# An antibody Fv against a helical face of D-aminoacyl-tRNA deacylase

An arginine projects from a helix of gammaproteobacterial D-aminoacyl-tRNA deacylase, amid aromatic, aliphatic and acidic neighbours. This surface is the target of an antibody Fv. All structures and binding outcomes here are a model's predictions, untested by experiment.

Target: MIGLIQRVTSASVKVDEAVVGEIAQGLLVLVGIEKTDIWQNAEKLAQKILNYRVFSDKDDRMNLNVTQVGGEILLVSQFTLTANTSKGNRPGFDPAMPPVVAKDFFHRFCVYMAERYPNKIQVGQFGANMQVSLVNDGPVTFWLQC

Starting Fv: VH: EVQLQQSGPELVKPGASVKMSCKASGYTSTSPTAHWVKQKPGQGLEWIGYISRLIRETKYNEKFKGKATLTSDKSSSTAYMELSSLTSEDSAVYYCARGEDIEYWGQGTLVTVSA VL: DIVMTQSPATLSVTPGDRVSLSCRASQSIGDFDHWYRQKSHESPRLLIKYASTRLSGIPSRFSGSGSGSDFTLSINSVEPEDVGVYYCQNSLPRTGTFGSGTKLEIK

Modelled complex:
């Protein structure tokens, strides 16, 4: 299970010109779910996202996680993260979990995150044509896989 | 310790509607998802559906579409279920439950449909 | 809809017996099987989640196993307080479908 995290000063998701999710300081997380993922993968990824030290302390060192700075998290489904890009110029998504099951897996993951970090989680719209806006703060970007 | 408080028992006539509540407090108030479960006397558990404002979704067991209506307040701390067009088949205990794993259960609301 | 079929309907046992309760899903549900016990006049209690994960405070005599469509709850040595009805539950795709239950009683 893949989480591509970006440290942001702000991020938002629009669908048909309406904002469906919006955060200030925090993490934008693009989530990829693979056919072989089981729930333990989701739990490990959730804990890694919450604990990964990417925010500056008072000495300008990346020693703080998102919860320590009171940051928000915007979760966006992104099946294209599952692509094997090592060969050719045509992406293949055979590793991706099928959409019907992936939607429920993703929503379960979002609720799991919200239970552990209350009132700080926002969610895009699964399967929509989303316009994702962000200001990457740094830049700082990590590809997390669990 | 009980952190889900459901509204009291209801005695109602056939054809009426009833609306019950489930208020979460403490740890259970952090869960964005509320589930509802029916249990007729001496019978098994029957899942009705859930409401989750975080993911903007209300989902029903097909058997309860048109019978049950799930709503919640803006904070999701109080969830509601309304049952319409009541019959004797609707006489049961109705549980609310919270948590994605359906771990936390209320005490149940007894609904009795009697002419 | 996914149907959860439990067997047997009733188990009559002596304290100390090892018992196994069966649950079959009509389709594969991966590891999204959960087990509850309901004692008389009480709300259900979650025992096992995701087929095999025992909740905190649940005695180690309870264990769960299985994946896909066949699941088992085992009680290594039954105690008198284990009397009640045991339900398996499917949570995929984010549903709460329960089995018909297995009543555990003492001879």
């Amino acid at each position: 299970m893949i989480g591509l995290i970006q440290r942001v000063t702000s991020a938002s998701v629009k669908v048909d010109e309406a904002v469906v999710g919006e955060i200030a300081q925090g993490l934008l997380v693009l989530v990829g779910i693979e056919k072989t993922d089981i729930w333990q993968n989701a739990e490990k990824l959730a804990q890694k996202i919450l604990n990964y030290r990417v925010f500056s302390d008072k000495d300008d060192r990346m020693n703080l996680n998102v919860t320590q700075v009171g940051g928000e998290i915007l979760l966006v489904s992104q099946f294209t993260l599952t692509a094997n890009t090592s060969k050719g110029n045509r992406p293949g998504f055979d590793p991706a979990m099928p959409p019907v099951v992936a939607k429920d897996f993703f929503h379960r993951f979002c609720v799991y995150m919200a239970e552990r970090y209350p009132n700080k989680i926002q969610v895009g719209q699964f399967g929509a044509n989303m316009q994702v806006s962000l200001v990457n703060d740094g830049p700082v970007t990590f590809w997390l896989q669990c | 310790e009980v952190q889900l408080q459901q509204s009291g028992p209801e005695l109602v006539k056939p054809g009426a509607s009833v609306k019950m509540s489930c208020k979460a407090s403490g740890y259970t108030s952090t869960s964005p998802t509320a589930h509802w479960v029916k249990q007729k006397p001496g019978q098994g558990l029957e899942w009705i559906g859930y409401i989750s404002r975080l993911i903007r979704e209300t989902k029903y067991n097909e058997k309860f579409k048109g019978k049950a209506t799930l709503t919640s307040d803006k904070s999701s701390s109080t969830a509601y279920m309304e049952l319409s067009s009541l019959t004797s088949e609707d006489s049961a205990v109705y549980y609310c439950a919270r948590g994605e794993d359906i771990e936390y259960w209320g005490q149940g609301t007894l609904v009795t449909v009697s002419a | 809809d996914i149907v959860m079929t439990q067997s047997p309907a009733t188990l009559s046992v002596t304290p100390g017996d090892r018992v196994s309760l069966s649950c079959r899903a009509s389709q594969s549900i991966g590891d999204f099987d959960h087990w509850y016990r309901q004692k008389s006049h009480e709300s259900p209690r979650l025992l096992i989640k995701y087929a095999s994960t025992r909740l905190s405070g649940i005695p180690s005599r309870f264990s769960g196993s299985g994946s896909g469509s066949d699941f088992t709850l085992s009680i290594n040595s039954v105690e008198p307080e284990d009397v009640g009805v045991y339900y398996c539950q499917n949570s995929l795709p984010r549903t709460g479908t329960f089995g018909s239950g297995t009543k555990l009683e003492i001879k």

Binder residues are labelled VH or VL and numbered sequentially along each chain; unlabelled residues, such as that arginine, Arg108, are the target's. Each mutant is made from the best design so far, called the parent.

## VH p.Ser52Val

VH Ser52, in CDR-H2, only grazes Val111. With valine there, the mutant underperforms the parent in silico. Valine engages Val111 no better, while VH Leu54 loses that residue and VH Arg56 loses its hydrogen bond to Val123. The branched side chain may displace its loop neighbours.

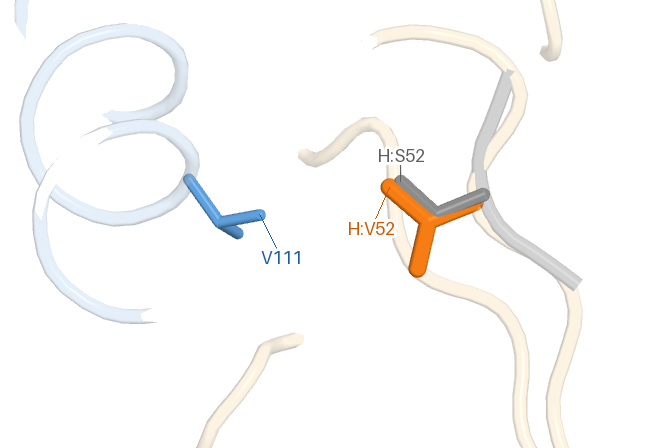
VH p.Ser52Val beside Val111, with the old side chain gray, the new one orange and target residues blue. Dashes in these pictures mark polar contacts in a single prediction; the text counts only contacts that most of the models share.

## VL p.Phe32Met

In CDR-L1, VL Phe32 rests against Phe105 and Arg108. Methionine underperforms it in silico. The new side chain trades Phe105 for Trp39, and VL Ser91 loses its side-chain hydrogen bond to Arg108. A rigid ring probably organizes this corner better.

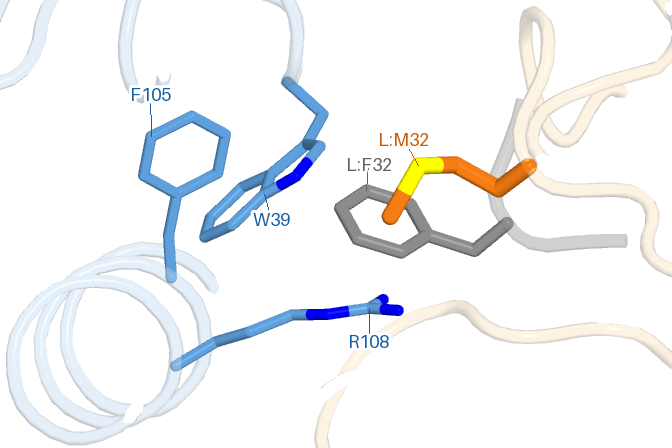
VL p.Phe32Met among Trp39, Phe105 and Arg108.

## VH p.Ile55Tyr

VH Ile55 of CDR-H2 lies against His107. The tyrosine mutant underperforms by a wide margin in silico. It cannot be placed reliably on the target, so crowding by the larger ring is only a guess.

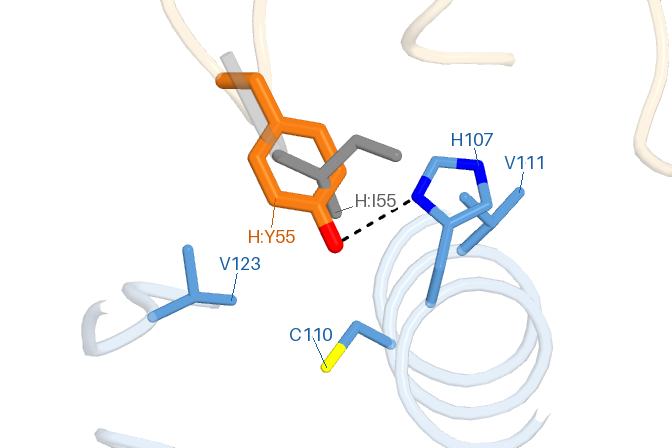
VH p.Ile55Tyr with His107, Cys110, Val111 and Val123.

## VL p.Ser91Trp

VL Ser91, in CDR-L3, hydrogen-bonds to Arg108 through both backbone and side chain. In silico, tryptophan greatly underperforms serine. It keeps no stable target contact, suggesting that an indole cannot fit where this loop meets the arginine.

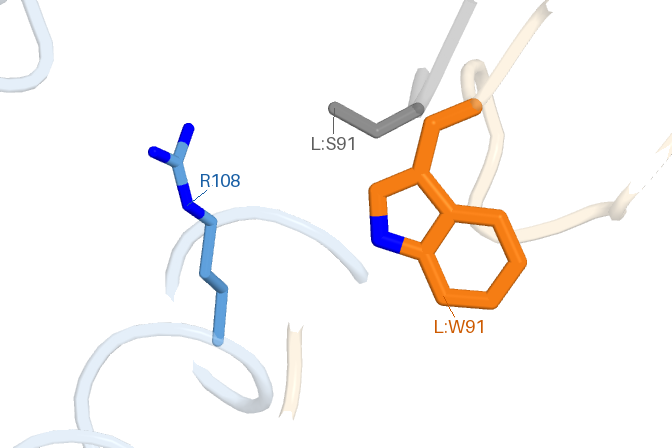
VL p.Ser91Trp near Arg108.

## VL p.Asp31Leu

VL Asp31 of CDR-L1 brushes Ile38 and Trp39. The leucine mutant roughly matches the parent in silico and is not retained. Leucine finds no lasting partner, and although VH Thr30 gains contact with Glu115, the substituted position seems peripheral.

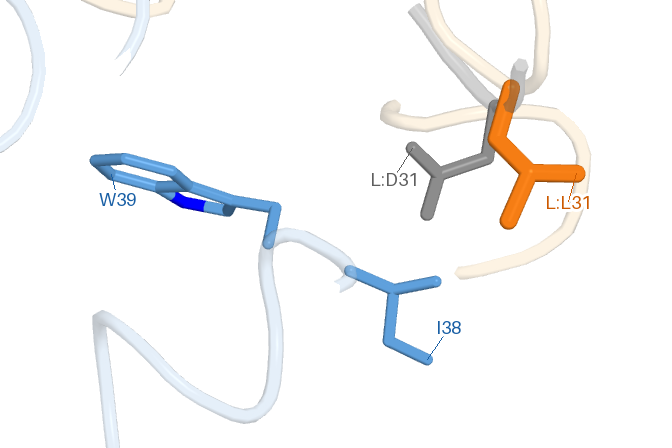
VL p.Asp31Leu beside Ile38 and Trp39.

## VH p.Ser52Tyr, VH p.Arg56Leu and VL p.Tyr50Gln

VH Ser52 skims Val111, VH Arg56 hydrogen-bonds to the backbone of Val20, Val123 and Gly124, and VL Tyr50 in CDR-L2 meets Trp39 through packing and a hydrogen bond. This mutant underperforms severely in silico. No dependable binding geometry emerges; removing those hydrogen-bonding groups is a plausible cause, but no single substitution can be blamed.

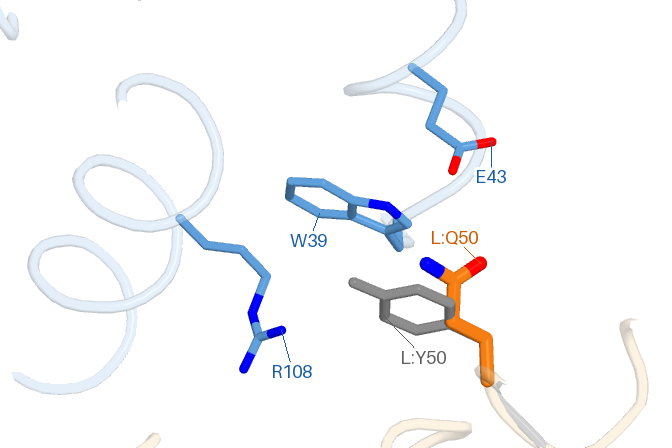
VL p.Tyr50Gln, overlaid on the parent's pose, with Trp39, Glu43 and Arg108.

## VH p.Pro32Ser, VH p.Ile102Met and VL p.Pro93Phe

VH Pro32 in CDR-H1 covers Val111 and Ala114, VH Ile102 in CDR-H3 has no regular partner, and VL Pro93 in CDR-L3 leans on Asp104. The result in silico is about even, and the parent stays. Neither new VH residue engages the target, while the phenylalanine reaches Val100 and Val101. Its hydrophobic packing may offset the losses in CDR-H1.

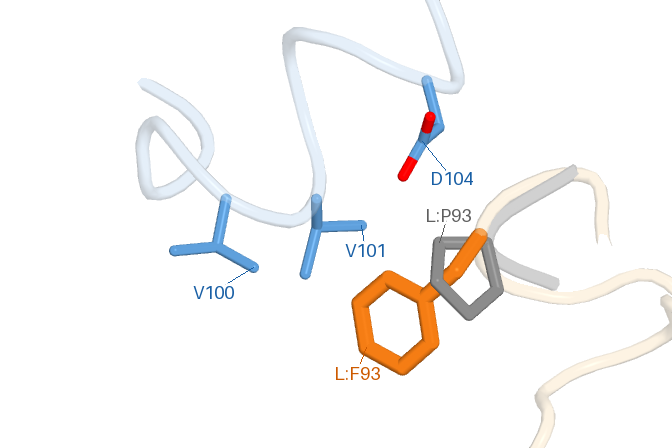
VL p.Pro93Phe with Val100, Val101 and Asp104.

## VH p.Leu54Phe, VH p.Glu57Gln and VL p.Leu92Ile

In CDR-H2, VH Leu54 nestles among Cys110, Val111, Ile121 and Val123, and VH Glu57 skirts Lys103 and His107. VL Leu92 of CDR-L3 just reaches Val101. Together, the substitutions underperform in silico. Yet phenylalanine adds Ala114, glutamine hydrogen-bonds to His107, and isoleucine meets Val101, Asp104 and Phe105. CDR-H1 meanwhile loses packing against Ala114, Glu115 and Pro118, which may outweigh those gains.

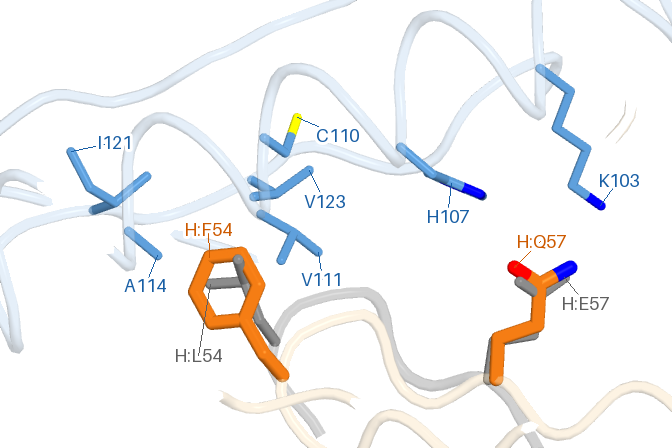
VH p.Leu54Phe and VH p.Glu57Gln with target residues including His107, Val111 and Ile121.

## VH p.Asp101Gly

VH Asp101, in CDR-H3, has no persistent target contact. Its replacement by glycine underperforms in silico. Glycine also lacks a partner, but VH Glu100 loses Val111 and the VL Ser91 side chain releases Arg108. Added loop flexibility could explain this indirect cost.

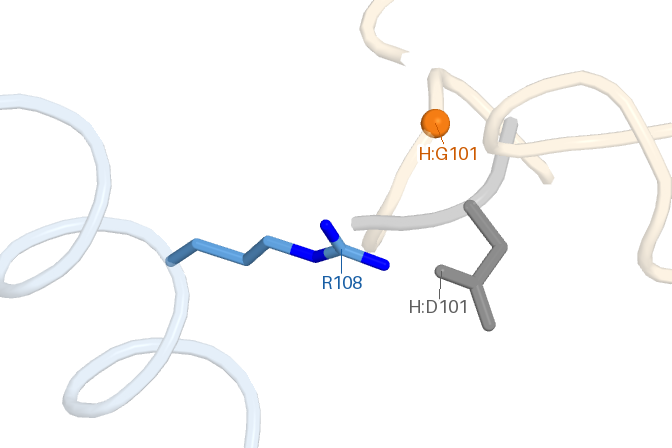
VH p.Asp101Gly with Arg108.

## VH p.Thr30Met, VH p.Pro32Ala and VL p.Pro93Arg

VH Thr30 in CDR-H1 touches Pro118, VH Pro32 touches Val111 and Ala114, and VL Pro93 touches Asp104. The mutant is about level with the parent in silico and is set aside. The new arginine and VH Lys59 form salt bridges with Asp104, perhaps compensating as both substituted VH residues disengage.

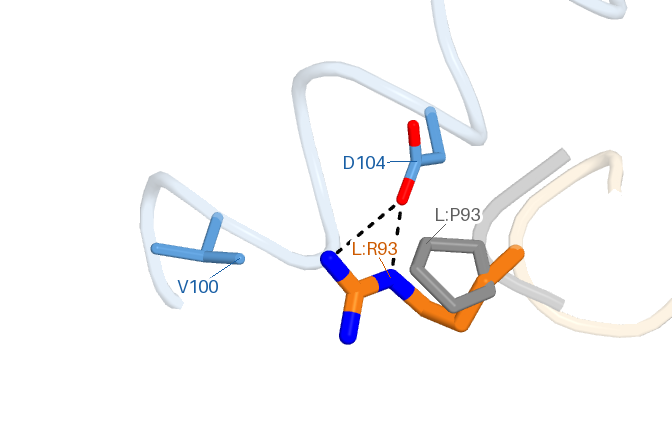
VL p.Pro93Arg near Val100 and Asp104.

## VH p.Ile55Thr

VH Ile55 offers His107 a nonpolar surface. Threonine underperforms heavily in silico. The Fv adopts a different pose, with threonine faintly touching Arg116. Since threonine keeps the branching, lost hydrophobicity is a likely cause.

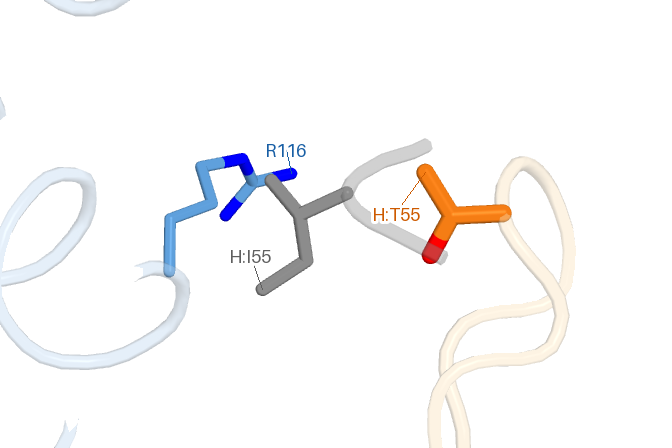
VH p.Ile55Thr near Arg116, with the parent overlaid on the mutant's pose.

## VL p.Pro93Ser

VL Pro93 sets its ring against Asp104. The serine mutant outperforms in silico and becomes the parent. Serine scarcely touches Asp104, which forms a salt bridge with VH Lys59. That bridge also appears in mutants that bring no improvement, so relaxing the loop or uncovering the carboxylate may contribute.

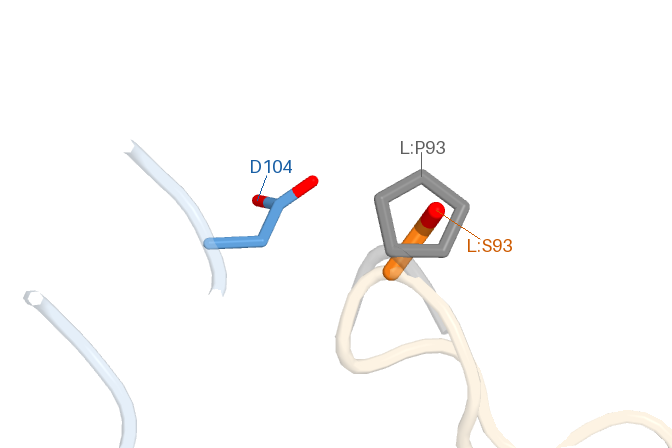
VL p.Pro93Ser beside Asp104.

## VH p.Pro32Ser, VH p.Glu100Tyr and VL p.Ser91Ala

VH Glu100 in CDR-H3 forms a salt bridge with Arg108, lies against Val111 and hydrogen-bonds through its backbone to Glu115. VH Pro32 covers Val111 and Ala114, and the VL Ser91 backbone bonds to Arg108. In silico, this combination underperforms the new parent badly.

Alanine preserves the backbone bond, but the new serine disengages. Tyrosine contacts His107, Arg108 and Val111 without supplying a charge. Losing the glutamate's ion pair and CDR-H1 contacts may both matter.

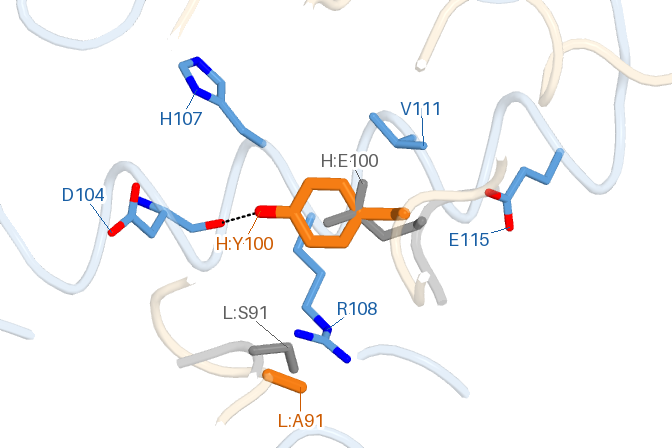
VH p.Glu100Tyr and VL p.Ser91Ala with Asp104, His107, Arg108, Val111 and Glu115.

## VH p.Thr33Asp, VH p.Ile55Val and VL p.Ser91Ala

VH Thr33 of CDR-H1 grazes Val111, VH Ile55 abuts His107, and the VL Ser91 backbone bonds to Arg108. This mutant outperforms the parent in silico, and all three substitutions are carried forward.

Valine and alanine preserve their predecessors' contacts. Aspartate hydrogen-bonds to His107, and VH Tyr50 now both bonds to that histidine and presses against it. Fuller recognition of the imidazole probably explains the gain, though no substitution is tested alone.

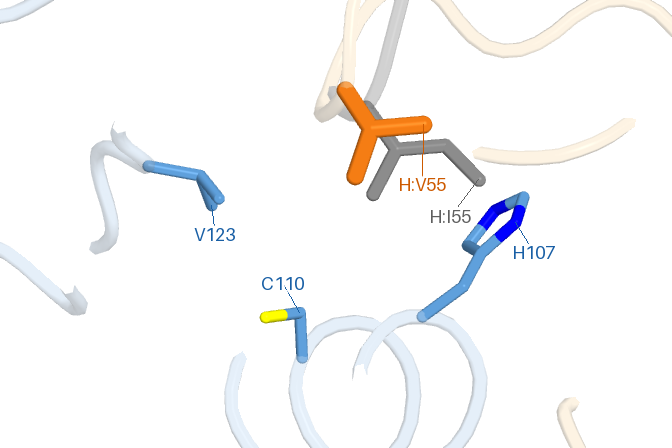
VH p.Ile55Val with His107, Cys110 and Val123.

## VH p.Glu100Tyr

In this parent, VH Glu100 lies among Trp39, Arg108 and Tyr112, pairs with the arginine's charge, and makes backbone hydrogen bonds to Arg108 and Glu115. Tyrosine alone underperforms in silico. It contacts His107, Arg108 and Val111 and bonds to the Asp104 backbone, while VH Tyr50 loses its hydrogen bond to His107. Aromatic packing apparently cannot replace the salt bridge.

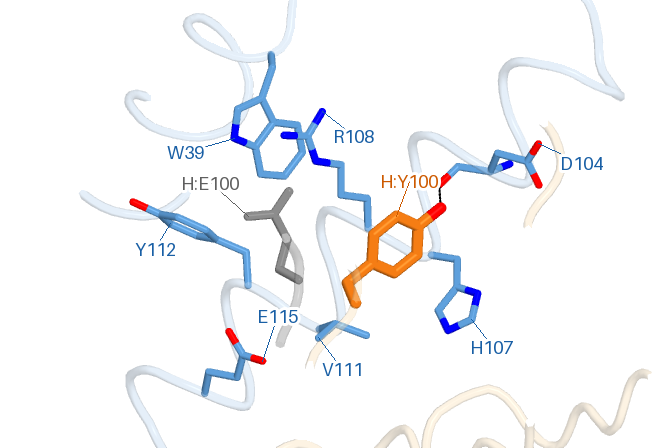
VH p.Glu100Tyr with target residues including Asp104, His107 and Arg108.

## VH p.Glu100Lys

This substitution reverses the charge of VH Glu100, the partner of Arg108. The mutant underperforms drastically in silico. Lysine lies against Trp39, Val111 and Tyr112 but leaves Arg108, which pairs with VH Asp101 instead. Repulsion between like charges probably makes lysine costlier than neutral tyrosine.

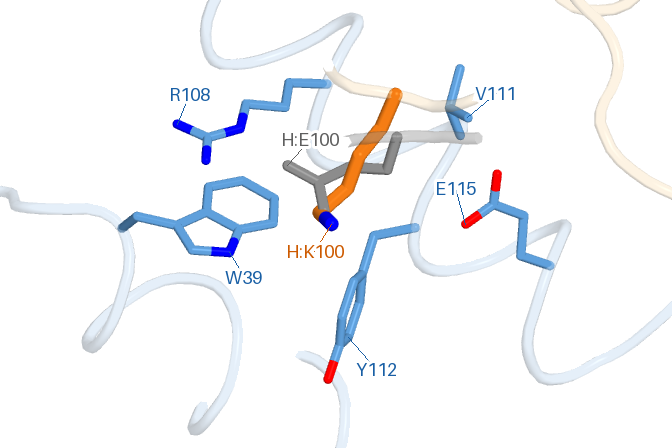
VH p.Glu100Lys with Trp39, Arg108, Val111, Tyr112 and Glu115.

## VH p.Tyr50Ala

VH Tyr50, in CDR-H2, gives His107 a packing surface and a hydrogen bond. Trimming it to alanine yields a mutant that greatly underperforms in silico. Both interactions vanish and VL Arg94 loses its packing against Asp104, suggesting that the tyrosine supports this whole region.

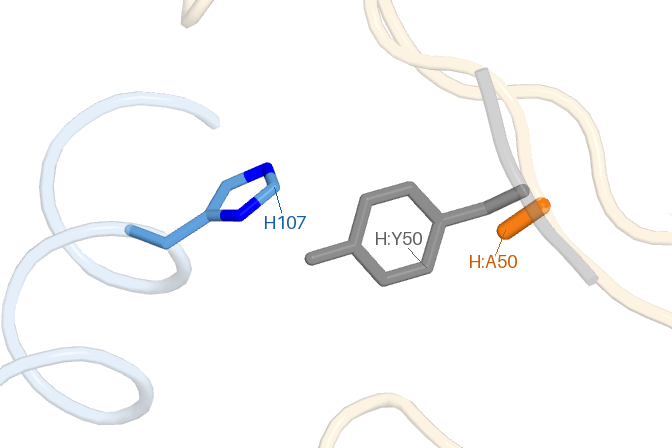
VH p.Tyr50Ala with His107.

## What the target asks of a binder

The best design carries VH p.Thr33Asp, VH p.Ile55Val, VL p.Ser91Ala and VL p.Pro93Ser. It far outperforms the starting Fv in silico, and its interface is predicted with confidence.

Final Fv: VH: EVQLQQSGPELVKPGASVKMSCKASGYTSTSPDAHWVKQKPGQGLEWIGYISRLVRETKYNEKFKGKATLTSDKSSSTAYMELSSLTSEDSAVYYCARGEDIEYWGQGTLVTVSA VL: DIVMTQSPATLSVTPGDRVSLSCRASQSIGDFDHWYRQKSHESPRLLIKYASTRLSGIPSRFSGSGSGSDFTLSINSVEPEDVGVYYCQNALSRTGTFGSGTKLEIK

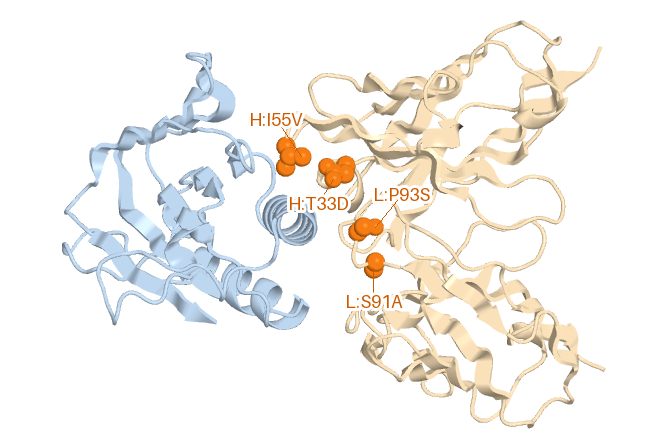
The final complex, with the target pale blue, the binder pale orange and side chains that differ from the start as orange spheres.

The predictions favor a binder built around His107 and Arg108. For the arginine, they prefer glutamate at VH 100 and a small residue at VL 91, whose backbone supplies a hydrogen bond. For the histidine, they prefer tyrosine at VH 50, with aspartate at VH 33 and a compact aliphatic residue at VH 55 favored in combination.

Around this centre, VH Leu54 covers a hydrophobic patch, VH Arg56 bonds to exposed backbone, and the rings of VL Phe32 and VL Tyr50 cover the region of Trp39 and Phe105. Serine is preferred to proline at VL 93.

The predictions disfavor positive charge or tyrosine at VH 100, bulk at VH 52 or VL 91, polar or aromatic residues at VH 55, glycine at VH 101, and loss of the ring at VH 50 or VL 32. New contacts in one loop need not improve predicted binding when another loop lets go.